Recognition of a molybdopterin synthase sulfur carrier subunit by a helical minibinder

A phenylalanine projects from a strand of the molybdopterin synthase sulfur carrier subunit of Acidobacteriota, offering an aromatic face to any partner. It shares the binding site with a methionine, a helix-borne arginine and loops of mixed polar and nonpolar character.

Target sequence: MIQVQAFARYRGLLGFQAEAFPLPEPPTLEALLAHPRLAPLPADALLAVNQSFAPRTAPLRDGDEVALMPPVSGG

Starting minibinder, 88 residues: SRTLRRLARFQRIFEAELRRRKRELRRVQRAGAPPGEIAAAEEAVDRLRQNLTLVKITMRYLREHGTLDPPYSSHFAKLAREAEAILQ

Predicted starting complex, target first:
């Protein structure tokens, strides 16, 4: 399971603040973001895995934490 | 480093303000405040949650790389402004 946190306007956009998602196959951030509930996420979102910014190709492991944040100055 | 110490201070400022804003949110919810007042209180909590996450990411990067390249330098500037705003 991947722990996903949505911040600021993404909380309303996605309908949750924090929620567990199944580890995707392949186990990558881009595969996670393909989940229908995450599909509304804008392309310019800041993505972090375990408190480090990560590219969409980043690998995921069970128990990883993913943070979805709006761009810093775009608010 | 000096920059790392500043980030740690921002983290403490945000943590303290987050506790205060969480208490305020609970108070307005229990009081049955208007939806707009509850939404504003929720937004304040969400902003601080995001700032804390950004502080932690920025500190981790600084520890690993020794410097704050863009966009991390911009994140630092925003966090500094937000921390100063709380202290005033």
């Amino acid at each position: 399971m991947i722990q996903v946190q949505a911040f600021a306007r993404y909380r309303g956009l996605l309908g949750f603040q924090a929620e567990a998602f199944p580890l995707p196959e392949p186990p990558t951030l881009e595969a996670l973001l393909a989940h229908p509930r995450l599909a509304p996420l804008p392309a310019d979102a800041l993505l972090a895995v375990n408190q480090s910014f990560a590219p969409r190709t980043a690998p995921l492991r069970d128990g990883d934490e993913v943070a979805l944040m709006p761009p810093v100055s775009g608010g | 480093s000096r920059t790392l110490r500043r980030l740690a201070r921002f983290q403490r400022i945000f943590e303290a303000e987050l506790r205060r804003r969480k208490r305020e949110l609970r108070r307005v919810q229990r009081a049955g405040a208007p939806p707009g007042e509850i939404a504003a209180a929720e937004e304040a909590v969400d902003r601080l949650r995001q700032n804390l996450t950004l502080v932690k990411i920025t500190m981790r990067y600084l520890r690993e790389h020794g410097t704050l390249d863009p966009p991390y330098s911009s994140h630092f500037a925003k966090l500094a402004r937000e921390a100063e705003a709380i202290l005033q």

All structures and binding changes here come from a computational model, not from measurement.

At the start, binder helix 2 runs from target R11, across F7 and M69, to the loop bearing Q51, S52 and F53. Binder helix 3 covers target F53 and V72. Each candidate makes substitutions in the baseline, the best binder so far, and is compared with it.

Candidate 1. On this prediction, Q50V would make binding weaker. Binder Q50 lies against target F7 and M69 and hydrogen-bonds to the backbone of P70. Valine is shorter and cannot make that bond, which may matter in this background, but the model finds no reliable pose to test the idea.

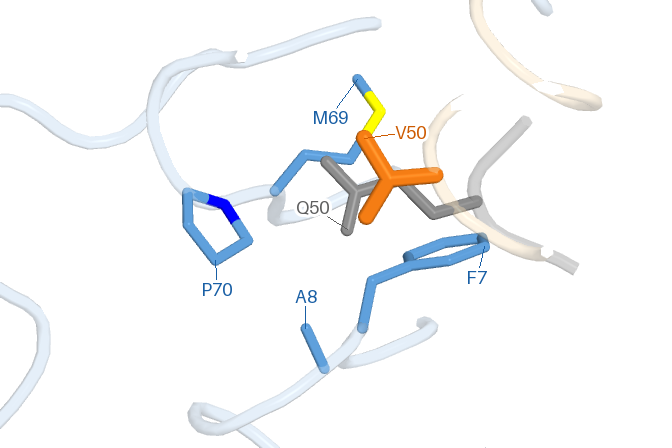
Q50V beside target F7, A8, M69 and P70, with the old side chain in gray, the new one in orange and target residues in blue. Only one of the repeated predictions is pictured each time, with dashes for its possible hydrogen bonds; the text goes by what most predictions agree on, which may be fewer bonds.

Candidate 2. Checked in silico, K78Y looks like a large upgrade, and it becomes the baseline. Both side chains meet target V72, but an aromatic ring plausibly covers valine better than a flexible, charged lysine. Binder L54 also trades its contact with target M69 for one with F53.

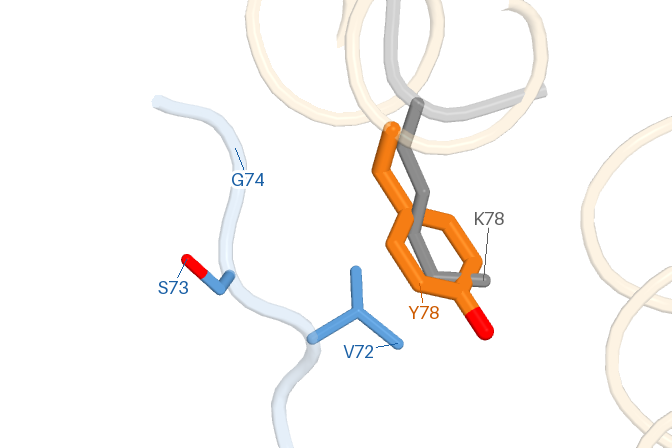
K78Y beside target V72, S73 and G74.

Candidate 3. Q50I/R60Y/Y78S is expected to weaken the complex greatly. The replaced residues engage three parts of the target: F7 and M69, S52, and V72. No dependable pose emerges, and the loss cannot be assigned to any one substitution.

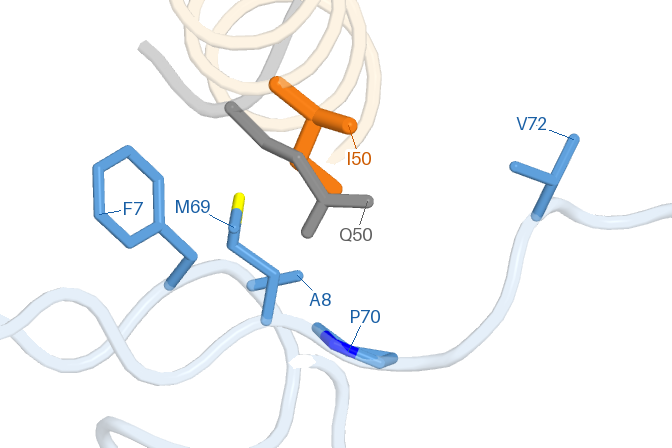
Q50I beside target F7, A8, M69, P70 and V72.

Candidate 4. The R49Q substitution sharply reduces predicted binding. Binder R49 rests on target F7 and Q17, whereas glutamine only grazes them, and binder K56 loses target Q51. The shorter side chain seems to leave this surface poorly covered, at least with its present neighbours.

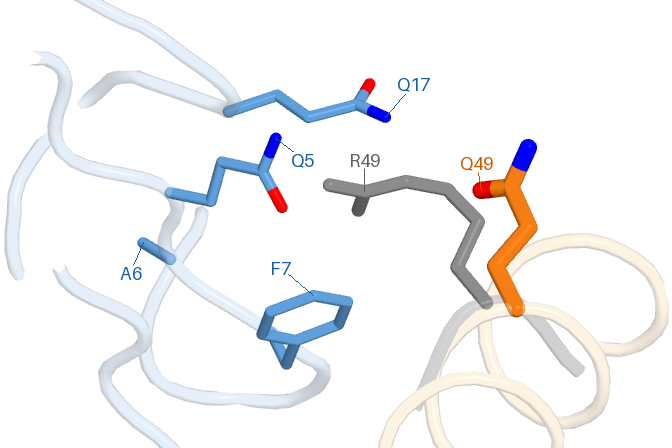
R49Q beside target Q5, A6, F7 and Q17.

Candidate 5. The binder with R81Q roughly matches the baseline in modelled affinity and is not retained. A hydrogen bond to the backbone of target S73 disappears, while binder R49 gains one to the backbone of target A6. Either the first bond contributes little or the second offsets it.

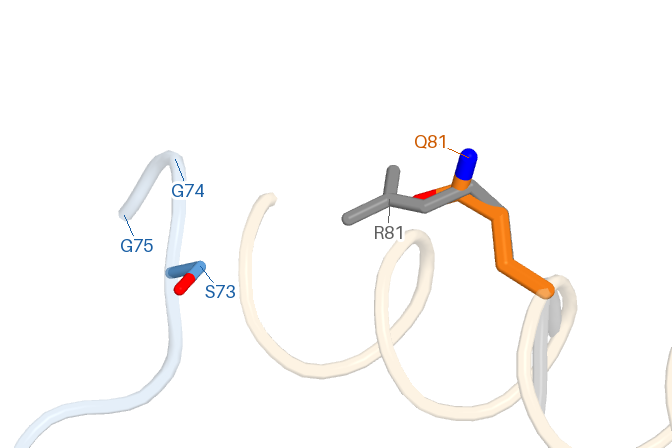
R81Q beside target S73, G74 and G75.

Candidate 6. By computation, R60E/A77K/Y78A would make binding far weaker. It reverses the charge of the residue bonded to target S52, removes the ring on target V72 and adds a lysine at a position without stable contact. The first two are plausible causes, but the model cannot place this binder with confidence.

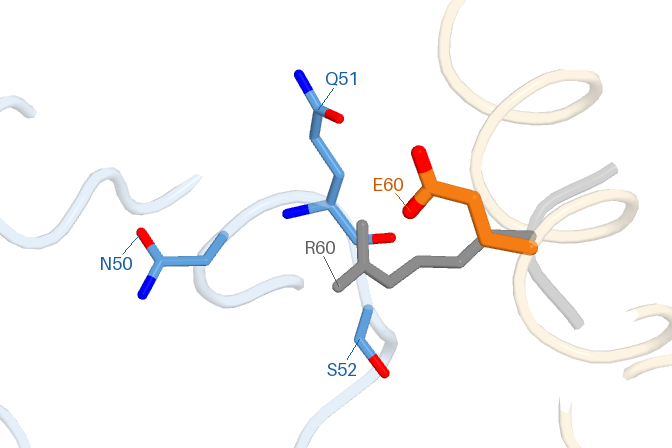
R60E beside target N50, Q51 and S52.

Candidate 7. In silico, Q50I/T53I/A77T looks like a severe downgrade. Binder position 50 keeps target F7 but exchanges M69 for A8, while I53 retains both F7 and M69. Position 77 stays out of steady contact, and binder K56 loses target Q51. Two branched isoleucines a turn apart may fit awkwardly, although neither is tested alone.

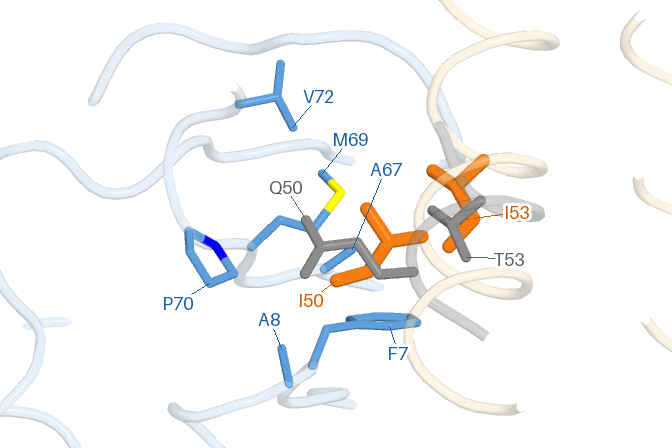
Q50I/T53I with target residues including F7, A8 and M69.

Candidate 8. D46I is expected to weaken the complex markedly. Isoleucine touches target R11 and Q17 but cannot reproduce the aspartate's salt bridge to R11, and the pose shifts. Binder E43 now pairs with R11, and Q50 hydrogen-bonds to R11 and the target A6 backbone. However, binder R49 leaves target F7, and Q50 and T53 leave target M69. The original bridge probably keeps helix 2 aligned over the nonpolar patch.

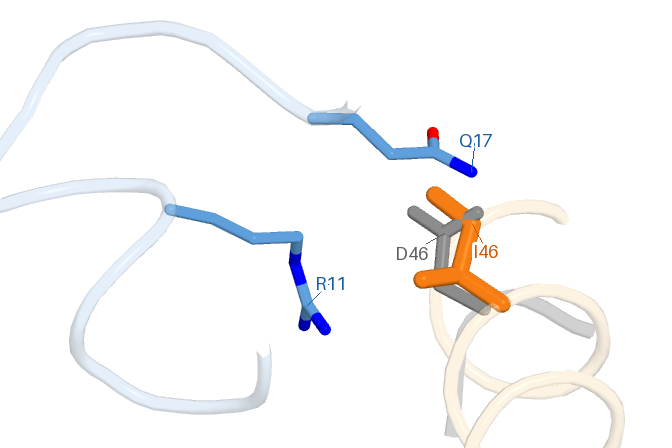
D46I beside target R11 and Q17, with the old binder laid onto the new pose.

Candidate 9. The E42Q/R60K pair helps predicted binding and is carried forward. Binder Q42 still touches target R11, though without a salt bridge. K60 keeps the hydrogen bond to target S52, adds one to the N50 backbone and lies along Q51, which binder K56 releases. This fuller engagement of the loop may explain the gain, but the two substitutions are not separated.

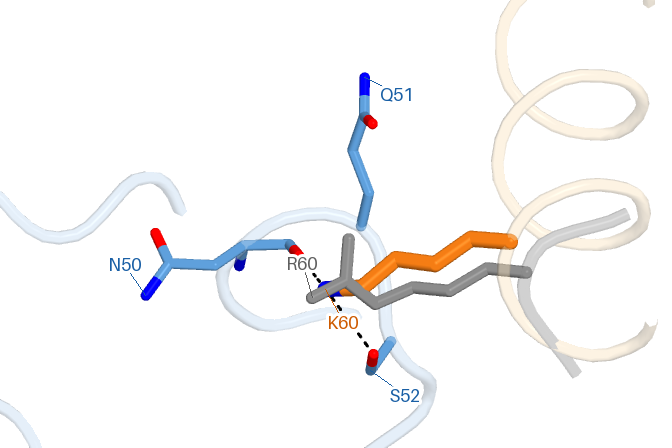
R60K beside target N50, Q51 and S52.

Candidate 10. The binder with Y72H is predicted to outbind the baseline and replaces it. Histidine, like tyrosine, meets target F53, which gains a contact from binder P71 and loses one from L54. The smaller ring may let this end of helix 3 settle more snugly around the phenylalanine.

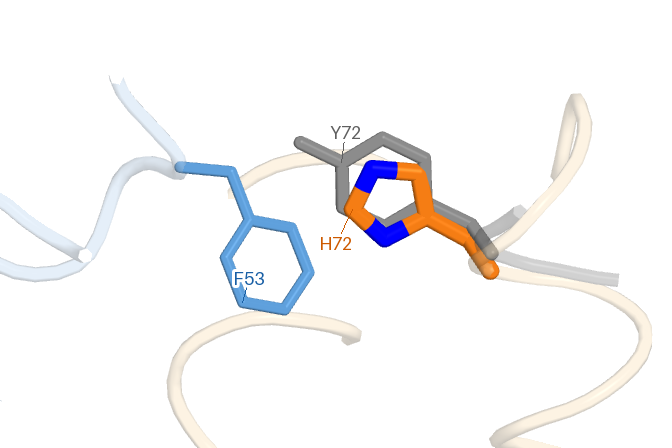
Y72H beside target F53.

Candidate 11. On this prediction, R49L/Q50F would leave binding about the same, so the baseline stands. Binder F50 spreads over target F7, A8, M69, P70 and V72, and L49 keeps F7 but loses Q17. Hydrogen bonds to the target backbone at A6 and P70 vanish, as does some packing by binder D46, L54 and P71. The wider nonpolar coverage appears to balance these losses.

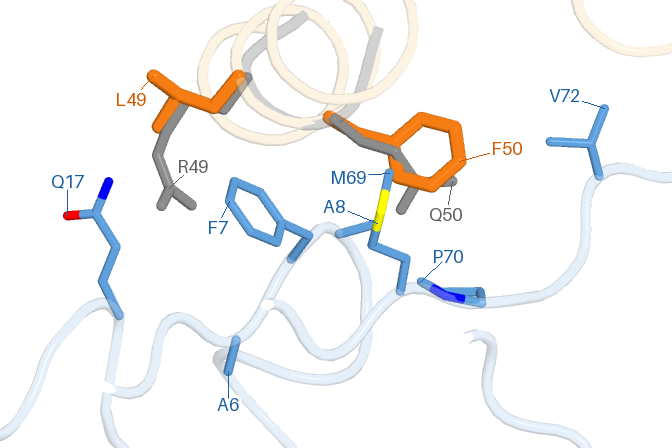
R49L/Q50F with target residues including F7, Q17, M69 and P70.

Candidate 12. Checked in silico, R49Q/Q50V/S74Y looks like an upgrade, and all three substitutions are kept. The contacts do not explain it. Binder Q49 and V50 retain only target F7, Y74 has no stable partner, and D46, I57 and H75 each lose some packing. R49Q and Q50V each fare worse alone in earlier baselines, so their effects seem to depend on each other, on Y74 or on the intervening substitutions.

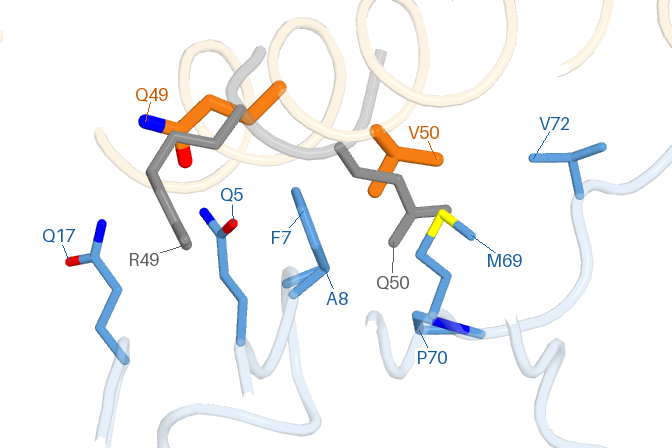
R49Q/Q50V with target residues including F7, Q17, M69 and P70.

Candidate 13. Q49E/T53V/H72T is expected to leave the strength of the complex essentially unchanged and is not adopted. Binder E49 abandons target F7 for a salt bridge with R11, while V53 and T72 keep their predecessors' partners. Binder V50, L54 and P71 lose target F7, M69 and F53 respectively, perhaps cancelling the value of the new charge pair.

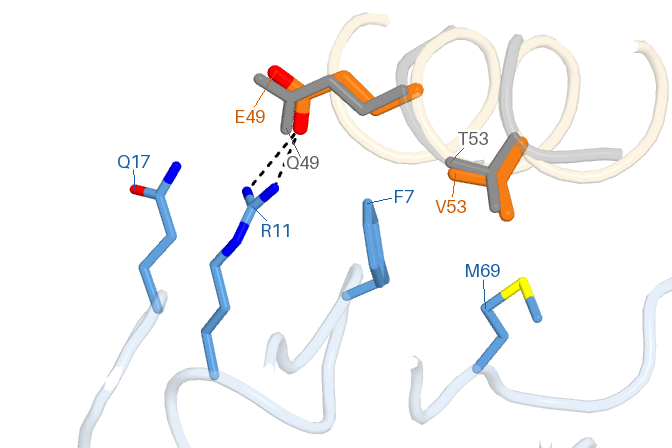
Q49E/T53V beside target F7, R11, Q17 and M69.

Candidate 14. The T58V/Y61A pair is neutral for computed binding, and the baseline stays. Neither position touches the target consistently before or after, which fits the outcome. Binder K56 regains target Q51 without evident benefit.

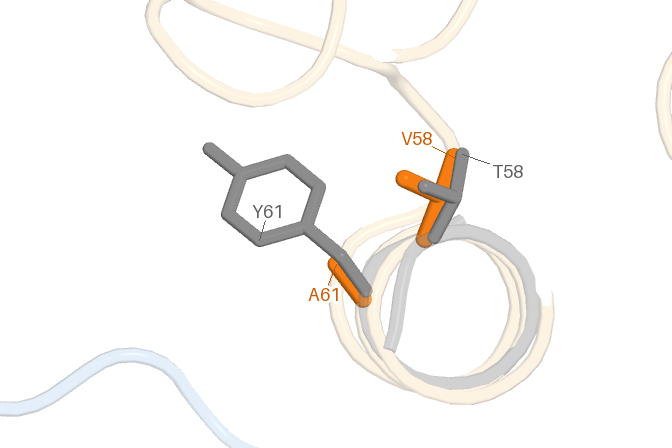
T58V/Y61A, with no target residue close enough to be drawn.

Candidate 15. The binder with L54I/Y78F underperforms the baseline in the model. I54 keeps target M69 and V72 and adds F53, F78 stays on V72, and binder P71 loses F53. Branching close to the helix backbone or removal of the tyrosine hydroxyl could be responsible, and the contacts do not decide between them.

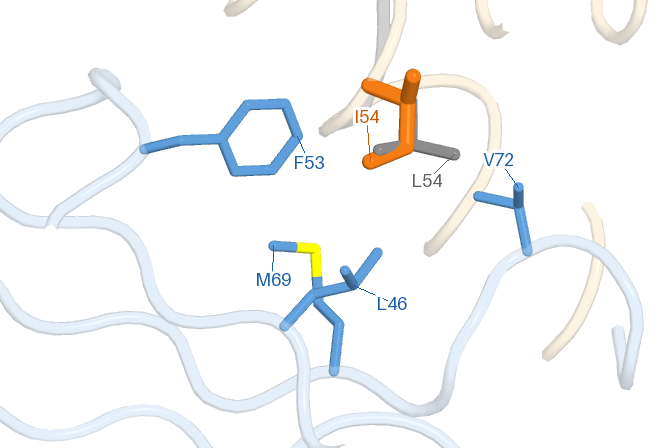
L54I beside target L46, F53, M69 and V72.

Candidate 16. By this prediction, L54E would make binding much weaker. Leucine sits against target M69 and V72, whereas glutamate only brushes L46, F53 and V72. Binder Q49 and P71 lose their contacts, although H75 gains target L46. The likely difficulty is the cost of stripping water from a carboxylate among nonpolar side chains.

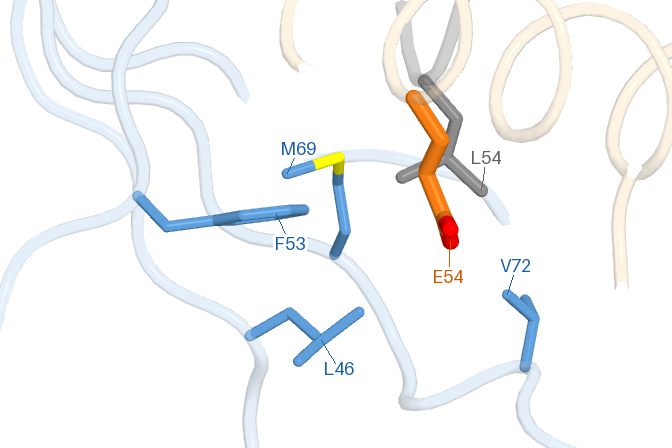
L54E beside target L46, F53, M69 and V72.

Candidate 17. In silico, Q49S/K60L looks like a downgrade. Serine still reaches target F7, and leucine still lies on Q51, but it cannot make lysine's hydrogen bonds to N50 and S52. Binder L54 also loses target M69. The missing bonds are a reasonable explanation, though the smaller residue at 49 may contribute.

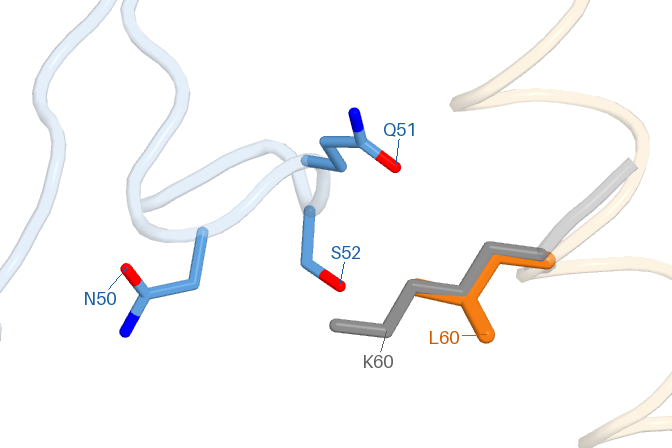
K60L beside target N50, Q51 and S52.

Candidate 18. T53Y is expected to leave affinity about where it is and is not kept. Tyrosine holds target F7 and M69 and extends to Q51 and A67, but binder Q49 loses F7 and L54 loses M69. The ring seems to gain surface at its neighbours' expense.

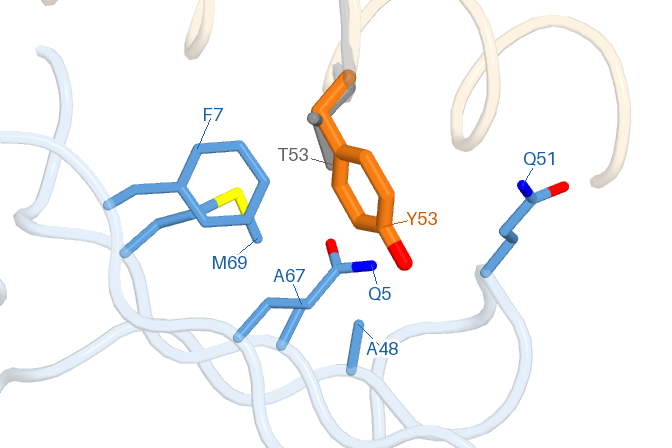
T53Y with target residues including F7, Q51, A67 and M69.

The best design overall is candidate 12, which carries E42Q/R49Q/Q50V/R60K/Y72H/S74Y/K78Y. Its interface is modelled with confidence, and it is predicted to bind far better than the start.

Final sequence: SRTLRRLARFQRIFEAELRRRKRELRRVQRAGAPPGEIAAAQEAVDRLQVNLTLVKITMKYLREHGTLDPPHSYHFAYLAREAEAILQ

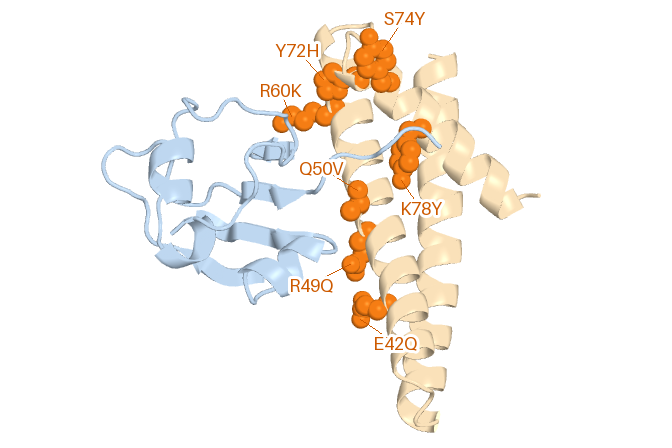
The final complex, with the target in pale blue, the binder in pale orange and side chains that differ from the start as orange spheres.

For this target, the predictions favor a largely nonpolar centre held between two polar anchors. One anchor is binder D46, whose carboxylate pairs with target R11. The other is a hydrogen-bond donor at binder position 60, lysine in the best design, facing the target loop from N50 to S52. Between them, binder L54 covers target M69 and V72, while I57 meets Q51 and F53. On helix 3, single substitutions support tyrosine at 78 against target V72 and histidine at 72 against target F53.

Binder positions 49, 50 and 53 surround target F7 and accept varied side chains, but only in certain combinations, so they are best judged together. Positions 58, 61 and 81 appear tolerant of the substitutions tried. The predictions argue against a negative charge at 54, a nonpolar replacement for the acid at 46, and combinations that remove the basic side chain at 60 or the tyrosine at 78.